Engineer: The target is an acyl-CoA thioesterase from Pseudomonadota, possibly a single domain of it.

Target sequence: MFELPVVVRAEHLDSFGHVNNIIYLQWMQDVAWAHSTVLGLDLAAYQKLDAAMVARHHELTYLSPCFTGDQLLLKTWITETDGFNLHRQYEFMRLTDEKKVFEASTHWVCIRLSTGRPVRMPPEFKKAYVVS

Starting binder: MKATSTVTVSKLGSDLSETHELIVEDKDNDVEKILDRIEEFSAKLFDYYGKKMGSGFRMVQDNDFEFD

Here is the predicted structure of the unmutated complex.
Amino acid sequence: MFELPVVVRAEHLDSFGHVNNIIYLQWMQDVAWAHSTVLGLDLAAYQKLDAAMVARHHELTYLSPCFTGDQLLLKTWITETDGFNLHRQYEFMRLTDEKKVFEASTHWVCIRLSTGRPVRMPPEFKKAYVVS
Amino acid sequence: MKATSTVTVSKLGSDLSETHELIVEDKDNDVEKILDRIEEFSAKLFDYYGKKMGSGFRMVQDNDFEFD
């Protein structure tokens, strides 16, 4: 499991005074990218391997609104992988009341960047992406 | 390459849903171009439904890629 703390700031809000729902998607990308980076996979590594993970399925559940000053813990972990597929879960928790404000799941498939065809994960991806 | 992106939005506790579909094809198999178009499609829907509903709802996106 990987965790990333964030603080809700005014720039995250929409005109209704709560976090714009597109920002939750950005936070999913941020925590997943931070997780991959800690595992040793950054943009340069993907480009050298001519491989990338593309999303086949997203499911996002918006449970409670968030407001400026809220302290959130973005959690992500890998639930399943088989050398082609990667399944990832997300939970965003508000620290002050321990409430889950958002949850999501994604199904990723490895492709070869140069051809767009599905391929087996390179050894570097398999070593990095382990079920937690 | 052909991709079909389907976005389904439903309010939690409701039997009603709304479905949106994008079909995009690129004969040169430019994967990044197709993914950019899908991202543009979904970003508009996330913005629209986020403003409309706020919370208490689910969005499901399915992307089907045909590599023939």

Analyst: All structures and outcomes here are computed predictions, and none has been checked by experiment.

Engineer: The first design changes binder phenylalanine 57 to tyrosine. This strand residue rests against the target's Asn21 and Tyr62 and pairs backbones with Tyr62. What happens?

Analyst: It is predicted to bind more tightly and becomes the current lead. Tyr57 keeps both interactions with Tyr62 and hydrogen bonds to Asn21. The added hydroxyl probably gives that polar amide a partner while the ring preserves the packing.

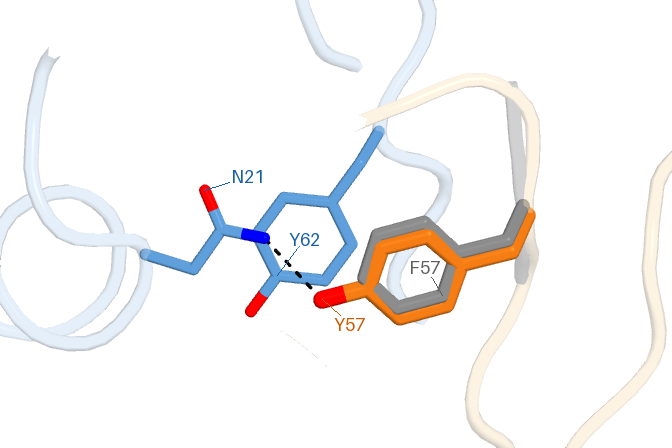
Phenylalanine 57 to tyrosine beside target Asn21 and Tyr62, with the old side chain gray, the new one orange and target residues blue. Dashes in these pictures mark polar contacts in a single prediction; the text goes by what most predictions agree on, which may be fewer bonds.

Engineer: What about tyrosine 57 to valine, with aspartate 62 to phenylalanine? The binder's Asp62, on the same strand, hydrogen bonds to target His57.

Analyst: The pair is predicted to be severely damaging, so Tyr57 and Asp62 stay. Val57 still meets target Tyr62 but loses the Asn21 bond, while Phe62 only leans on His57. Binder Arg58 also loses its bond to target Thr61. New helix contacts with target Ile22 and Asn20 apparently cannot compensate, though neither replacement can be blamed individually.

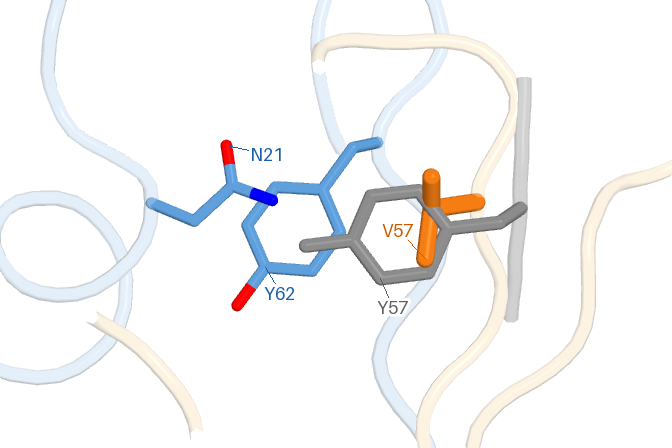
Tyrosine 57 to valine, with target Asn21 and Tyr62.

Engineer: In the binder's helix, Lys51 lies against target Phe16. How does lysine 51 to glycine fare?

Analyst: Weaker binding is predicted, and the lysine remains. Gly51 hardly reaches Phe16, and binder Met59 loses contact with target Tyr62. Lysine's long, charge-tipped side chain may suit this spot, and glycine also tends to loosen helices.

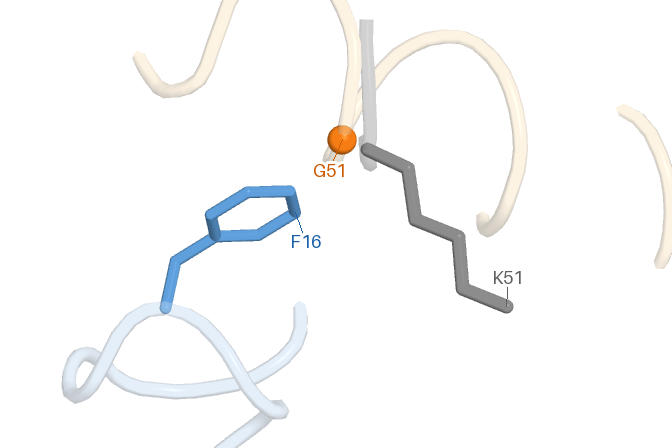
Lysine 51 to glycine, with target Phe16.

Engineer: Suppose we combine serine 55 to glutamate with tyrosine 57 to phenylalanine. Ser55, in a binder loop, touches target Ser64, and Tyr57 holds Asn21 and Tyr62.

Analyst: That is predicted to destabilize the complex greatly, and the lead stands. Glu55 shifts to target Pro65, and Phe57 cannot hydrogen bond to Asn21. The binder's Gly54 backbone loses Asn21 as well, and Arg58 no longer nestles against target Glu59. Leaving Asn21 without either partner may be the main cost.

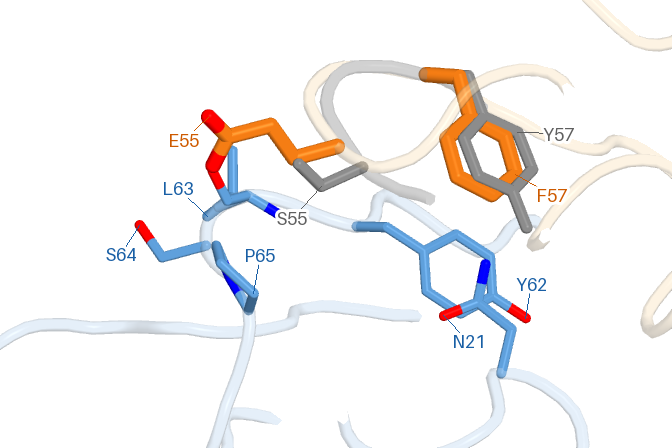
Tyrosine 57 to phenylalanine and serine 55 to glutamate, with target Asn21, Tyr62, Ser64 and Pro65.

Engineer: And lysine 51 to phenylalanine, at the binder's contact with target Phe16?

Analyst: This design is predicted to bind more weakly and is set aside. Phe51 still touches Phe16, so the contacts don't explain the decline. Lysine's flexibility or charge may matter.

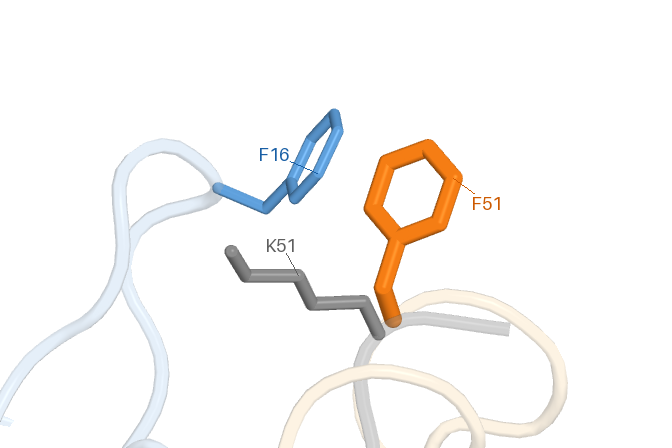
Lysine 51 to phenylalanine, with target Phe16.

Engineer: The binder's Phe46 projects from its helix onto target Ile22 and Leu25. What does phenylalanine 46 to methionine do?

Analyst: The replacement is predicted to be advantageous, and the current lead now carries Met46 alongside Tyr57. Methionine covers the same two residues, although binder Met59 slips off target Tyr62. No added contact accounts for the gain, but a flexible hydrophobic chain may fit these branched side chains better than a rigid ring.

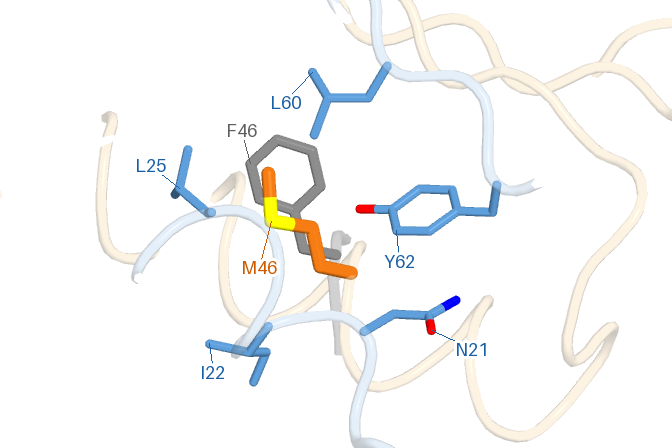
Phenylalanine 46 to methionine, with target Ile22, Leu25 and Leu60.

Engineer: Take methionine 46 to lysine and phenylalanine 67 to glutamate. Met46 covers that hydrophobic patch, while Phe67, in the binder's tail, lies along target Gly116, Arg117 and Pro118.

Analyst: Far weaker binding is predicted, so both are rejected. No reliable bound arrangement emerges from which to read contacts. Each puts a charge where a nonpolar group meets the target, and either or both could be responsible.

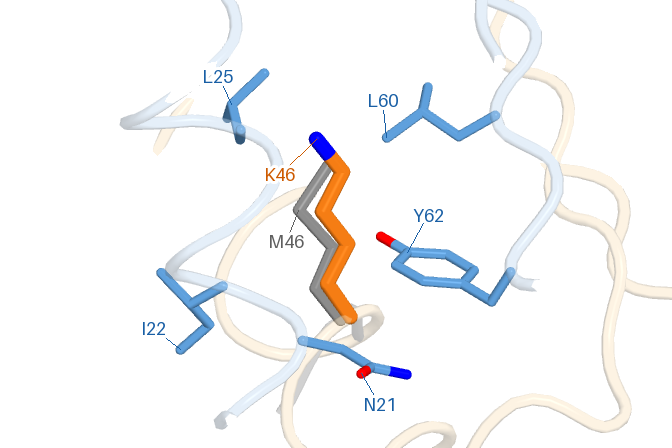
Methionine 46 to lysine, overlaid on the lead's pose near target Ile22, Leu25 and Leu60.

Engineer: How about glycine 50 to alanine with lysine 51 to serine? In the binder's helix, Gly50 grazes target His18 and Asn21, and Lys51 meets Phe16.

Analyst: Together they are predicted to be damaging, and neither is kept. Ala50 gains contact with Asn21, but Ser51 scarcely reaches Phe16. Losing the lysine is a plausible cause, given its other replacements, though alanine's own effect is unresolved.

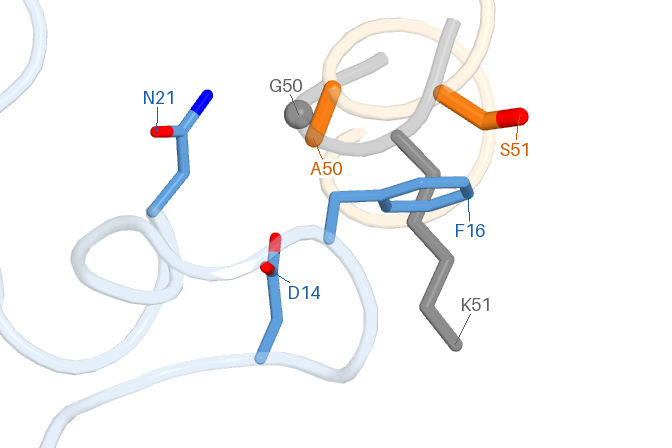
Glycine 50 to alanine and lysine 51 to serine, with target Asp14, Phe16 and Asn21.

Engineer: What of tyrosine 57 to phenylalanine alone, where the lead engages target Asn21 and Tyr62?

Analyst: It is predicted to destabilize the complex, so tyrosine stays. Phe57 retains Tyr62 but loses the Asn21 bond, and a new contact between binder Val31 and target Ile111 doesn't make up for it. This isolates the hydroxyl's value. The steeper drop with Glu55 suggests that glutamate added harm, although that design had Phe46.

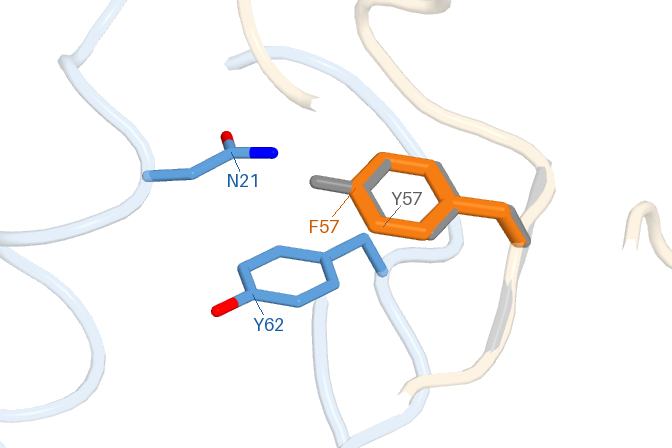
Tyrosine 57 to phenylalanine, with target Asn21 and Tyr62.

Engineer: Consider leucine 12 to valine with phenylalanine 65 to tyrosine. The binder's loop residue Leu12 contacts target Thr61, and its strand residue Phe65 brushes Ala55 and Arg56.

Analyst: The design is predicted to bind more weakly, leaving the lead unchanged. Tyr65 settles against target Val54 and hydrogen bonds to Ala55's backbone. However, the shorter Val12 nearly leaves Thr61, and binder Arg58 loses its bond there. Those losses may outweigh the gains, but the two effects aren't separated.

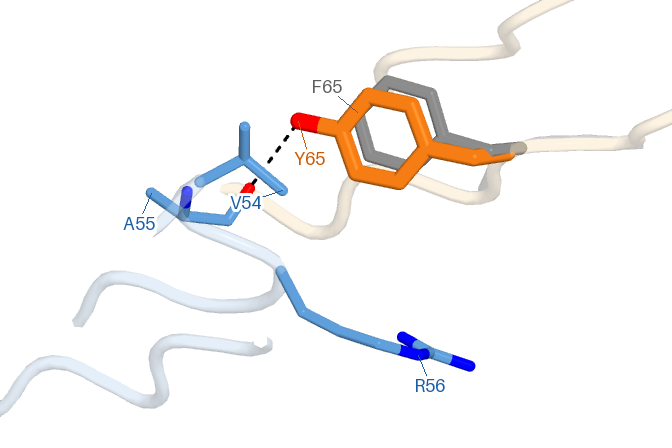
Phenylalanine 65 to tyrosine, with target Val54, Ala55 and Arg56.

Engineer: Now glutamine 61 to alanine, plus phenylalanine 65 to methionine. Binder Gln61 touches target His58 and pairs with its backbone, while Phe65 only skims Ala55 and Arg56.

Analyst: These are predicted to be tolerated, with no real gain, and aren't adopted. Ala61 keeps both interactions with His58, and Met65 finds no lasting partner. Backbone pairing needs no glutamine amide, and Phe65 probably has little contact to lose.

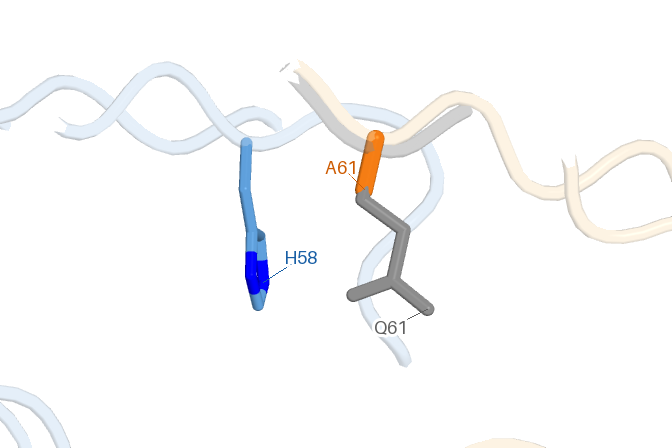
Glutamine 61 to alanine, with target His58.

Engineer: What follows from valine 31 to histidine and methionine 59 to leucine? Val31, in the binder's helix, is only marginally in contact with target Ile111, Leu113 and Gly116. Met59 pairs backbones with target Leu60.

Analyst: Tighter binding is predicted, and both join the current lead. His31 hydrogen bonds to the backbone of Leu113 and Thr115 and rests against Thr115 and Gly116. Leu59 preserves the strand pairing, and binder Met46 now reaches Leu60. Histidine's polar ring seems suited to the loop's exposed backbone, but leucine may share the credit.

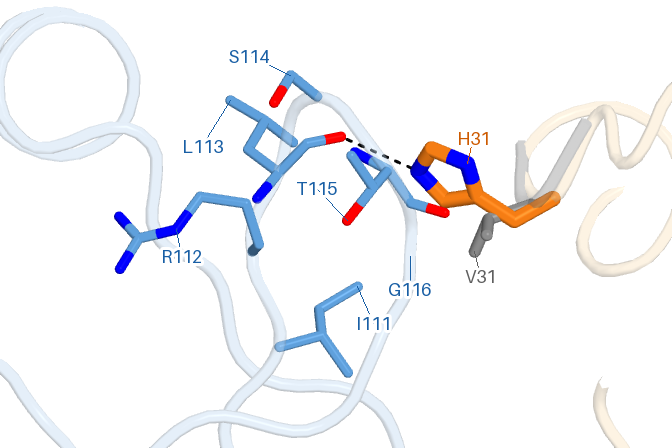
Valine 31 to histidine, with the target segment from Ile111 to Gly116.

Engineer: Next come aspartate 47 to valine and arginine 58 to serine. Binder Asp47 hydrogen bonds to target Asn20 and touches Ile22. Arg58 lies against target Glu59, forms a salt bridge with it and bonds to Thr61.

Analyst: Predicted binding is essentially unchanged, and the lead stays. Val47 keeps only Ile22, which binder Ala43 now touches too, and Ser58 just grazes Leu60 and Thr61. The lost polar links may be worth little in competition with water, or the added packing may offset them.

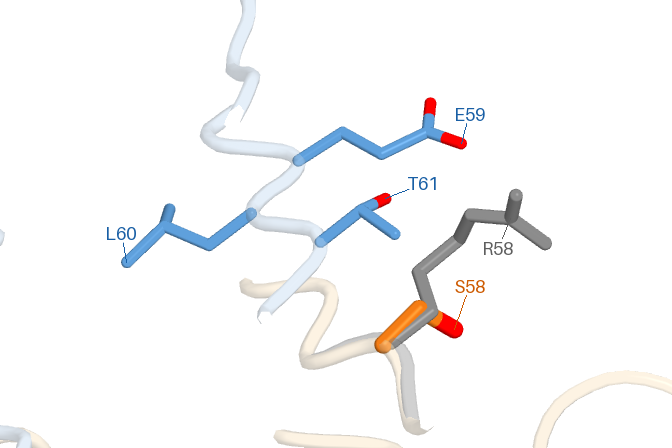
Arginine 58 to serine, with target Glu59, Leu60 and Thr61.

Engineer: And glutamate 39 to aspartate with aspartate 62 to glutamate? The binder's Glu39 has a faint contact with target Gln29, and Asp62 bonds to His57.

Analyst: The pair is predicted to be neutral and isn't carried forward. Asp39 has no consistent contact, while Glu62 keeps the His57 bond and adds packing. Binder Asn63 and Phe65 each lose an interaction with target Arg56, so small gains and losses may cancel.

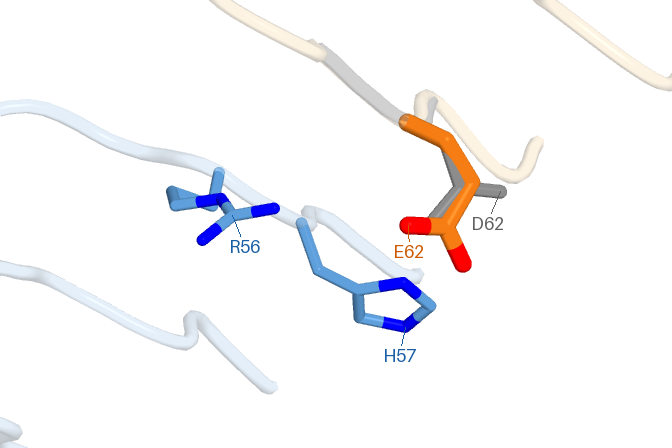
Aspartate 62 to glutamate, with target Arg56 and His57.

Engineer: What about phenylalanine 67 to tyrosine, where the binder's tail meets target Gly116, Arg117 and Pro118?

Analyst: It is predicted to be tolerated without benefit, so Phe67 remains. Tyr67 keeps Arg117 and Pro118 but drops Gly116. The ring probably does the work, since the hydroxyl finds no target partner.

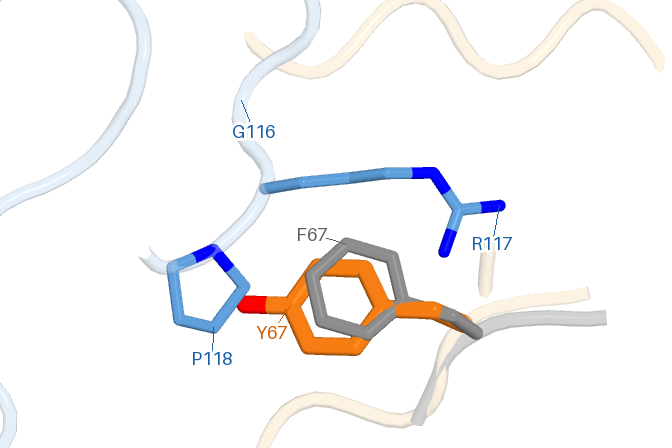
Phenylalanine 67 to tyrosine, with target Gly116, Arg117 and Pro118.

Engineer: Leu35 in the binder's helix sits against target Val54. Does leucine 35 to isoleucine matter?

Analyst: The complex is predicted to be about as stable, and leucine is retained. Ile35 makes only glancing contact with Val54, suggesting that close packing here contributes little.

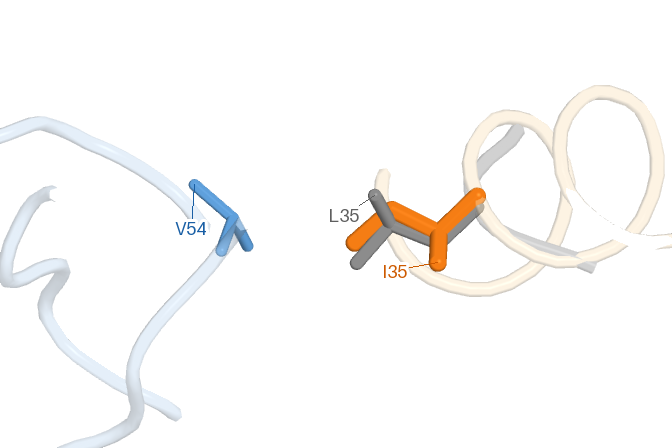
Leucine 35 to isoleucine, with target Val54.

Engineer: How does glutamine 61 to lysine fare, where the binder pairs backbones with target His58?

Analyst: It is predicted to be highly damaging and is discarded. The binder has no dependable placement, so contacts cannot explain why. Since a design with alanine here holds up, introducing a long, positive side chain beside His58 is a likelier problem than losing glutamine.

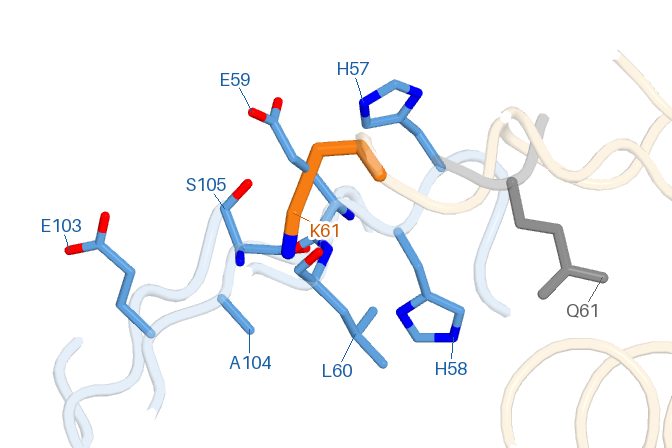
Glutamine 61 to lysine, overlaid on the lead's pose near target His57, His58, Glu59 and Leu60.

Engineer: And leucine 59 to lysine, at the binder's backbone pairing with target Leu60?

Analyst: That design is predicted to bind far more weakly, and Leu59 stays. Its bound position is too uncertain to assign contacts. Methionine and leucine both fit here, so a charge near target Leu60 and Tyr62 is probably costly to bury.

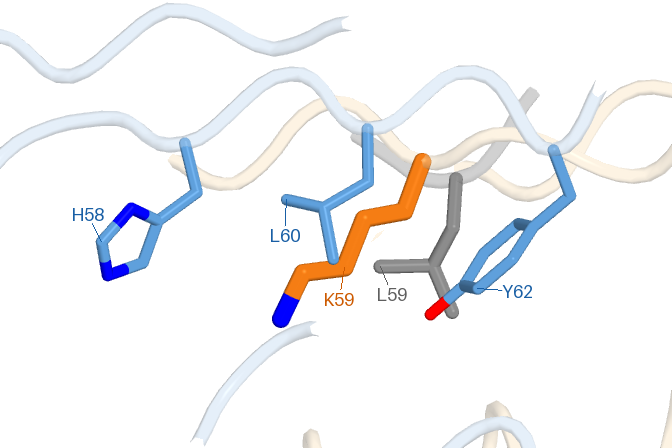
Leucine 59 to lysine, overlaid on the lead's pose near target His58, Leu60 and Tyr62.

Engineer: Which design comes out best overall?

Analyst: The one combining valine 31 to histidine, phenylalanine 46 to methionine, phenylalanine 57 to tyrosine and methionine 59 to leucine. It is predicted to bind much more tightly than the start, with a confidently modelled interface.

Final binder: MKATSTVTVSKLGSDLSETHELIVEDKDNDHEKILDRIEEFSAKLMDYYGKKMGSGYRLVQDNDFEFD

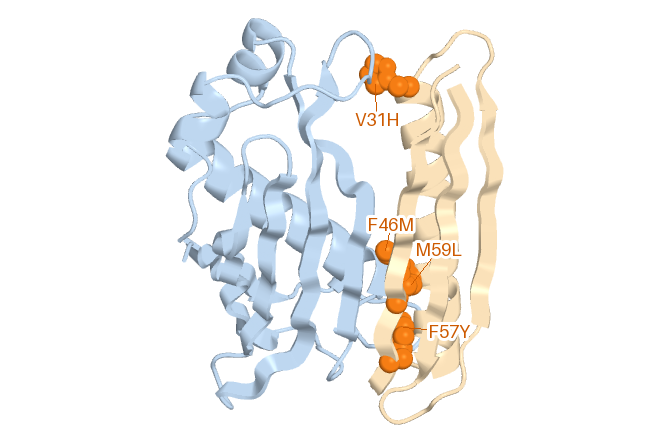
The whole final complex, with the target pale blue, the binder pale orange and side chains that differ from the start as orange spheres.

Engineer: So what does this target want from a binder?

Analyst: The predictions favor a strand, binder residues 56 to 63, pairing backbones with the target from Tyr62 to Arg56. Along it, they favor tyrosine at 57 for target Asn21 and Tyr62, a hydrophobic residue at 59, an uncharged one at 61 and an acidic one at 62 for target His57.

In the helix, they favor methionine at 46 against target Ile22, Leu25 and Leu60, and lysine at 51 beside Phe16. Histidine at 31 appears to suit the target's Leu113 to Gly116 loop, though its benefit is seen only together with Leu59. Either phenylalanine or tyrosine serves at 67, and positions 35, 47 and 58 look more forgiving.

Above all, the predictions argue against lysine at 59 or 61, removing the hydroxyl at 57 and replacing Lys51. On evidence from paired replacements only, they also discourage charges at 46 and 67, glutamate at 55 and shortening Leu12.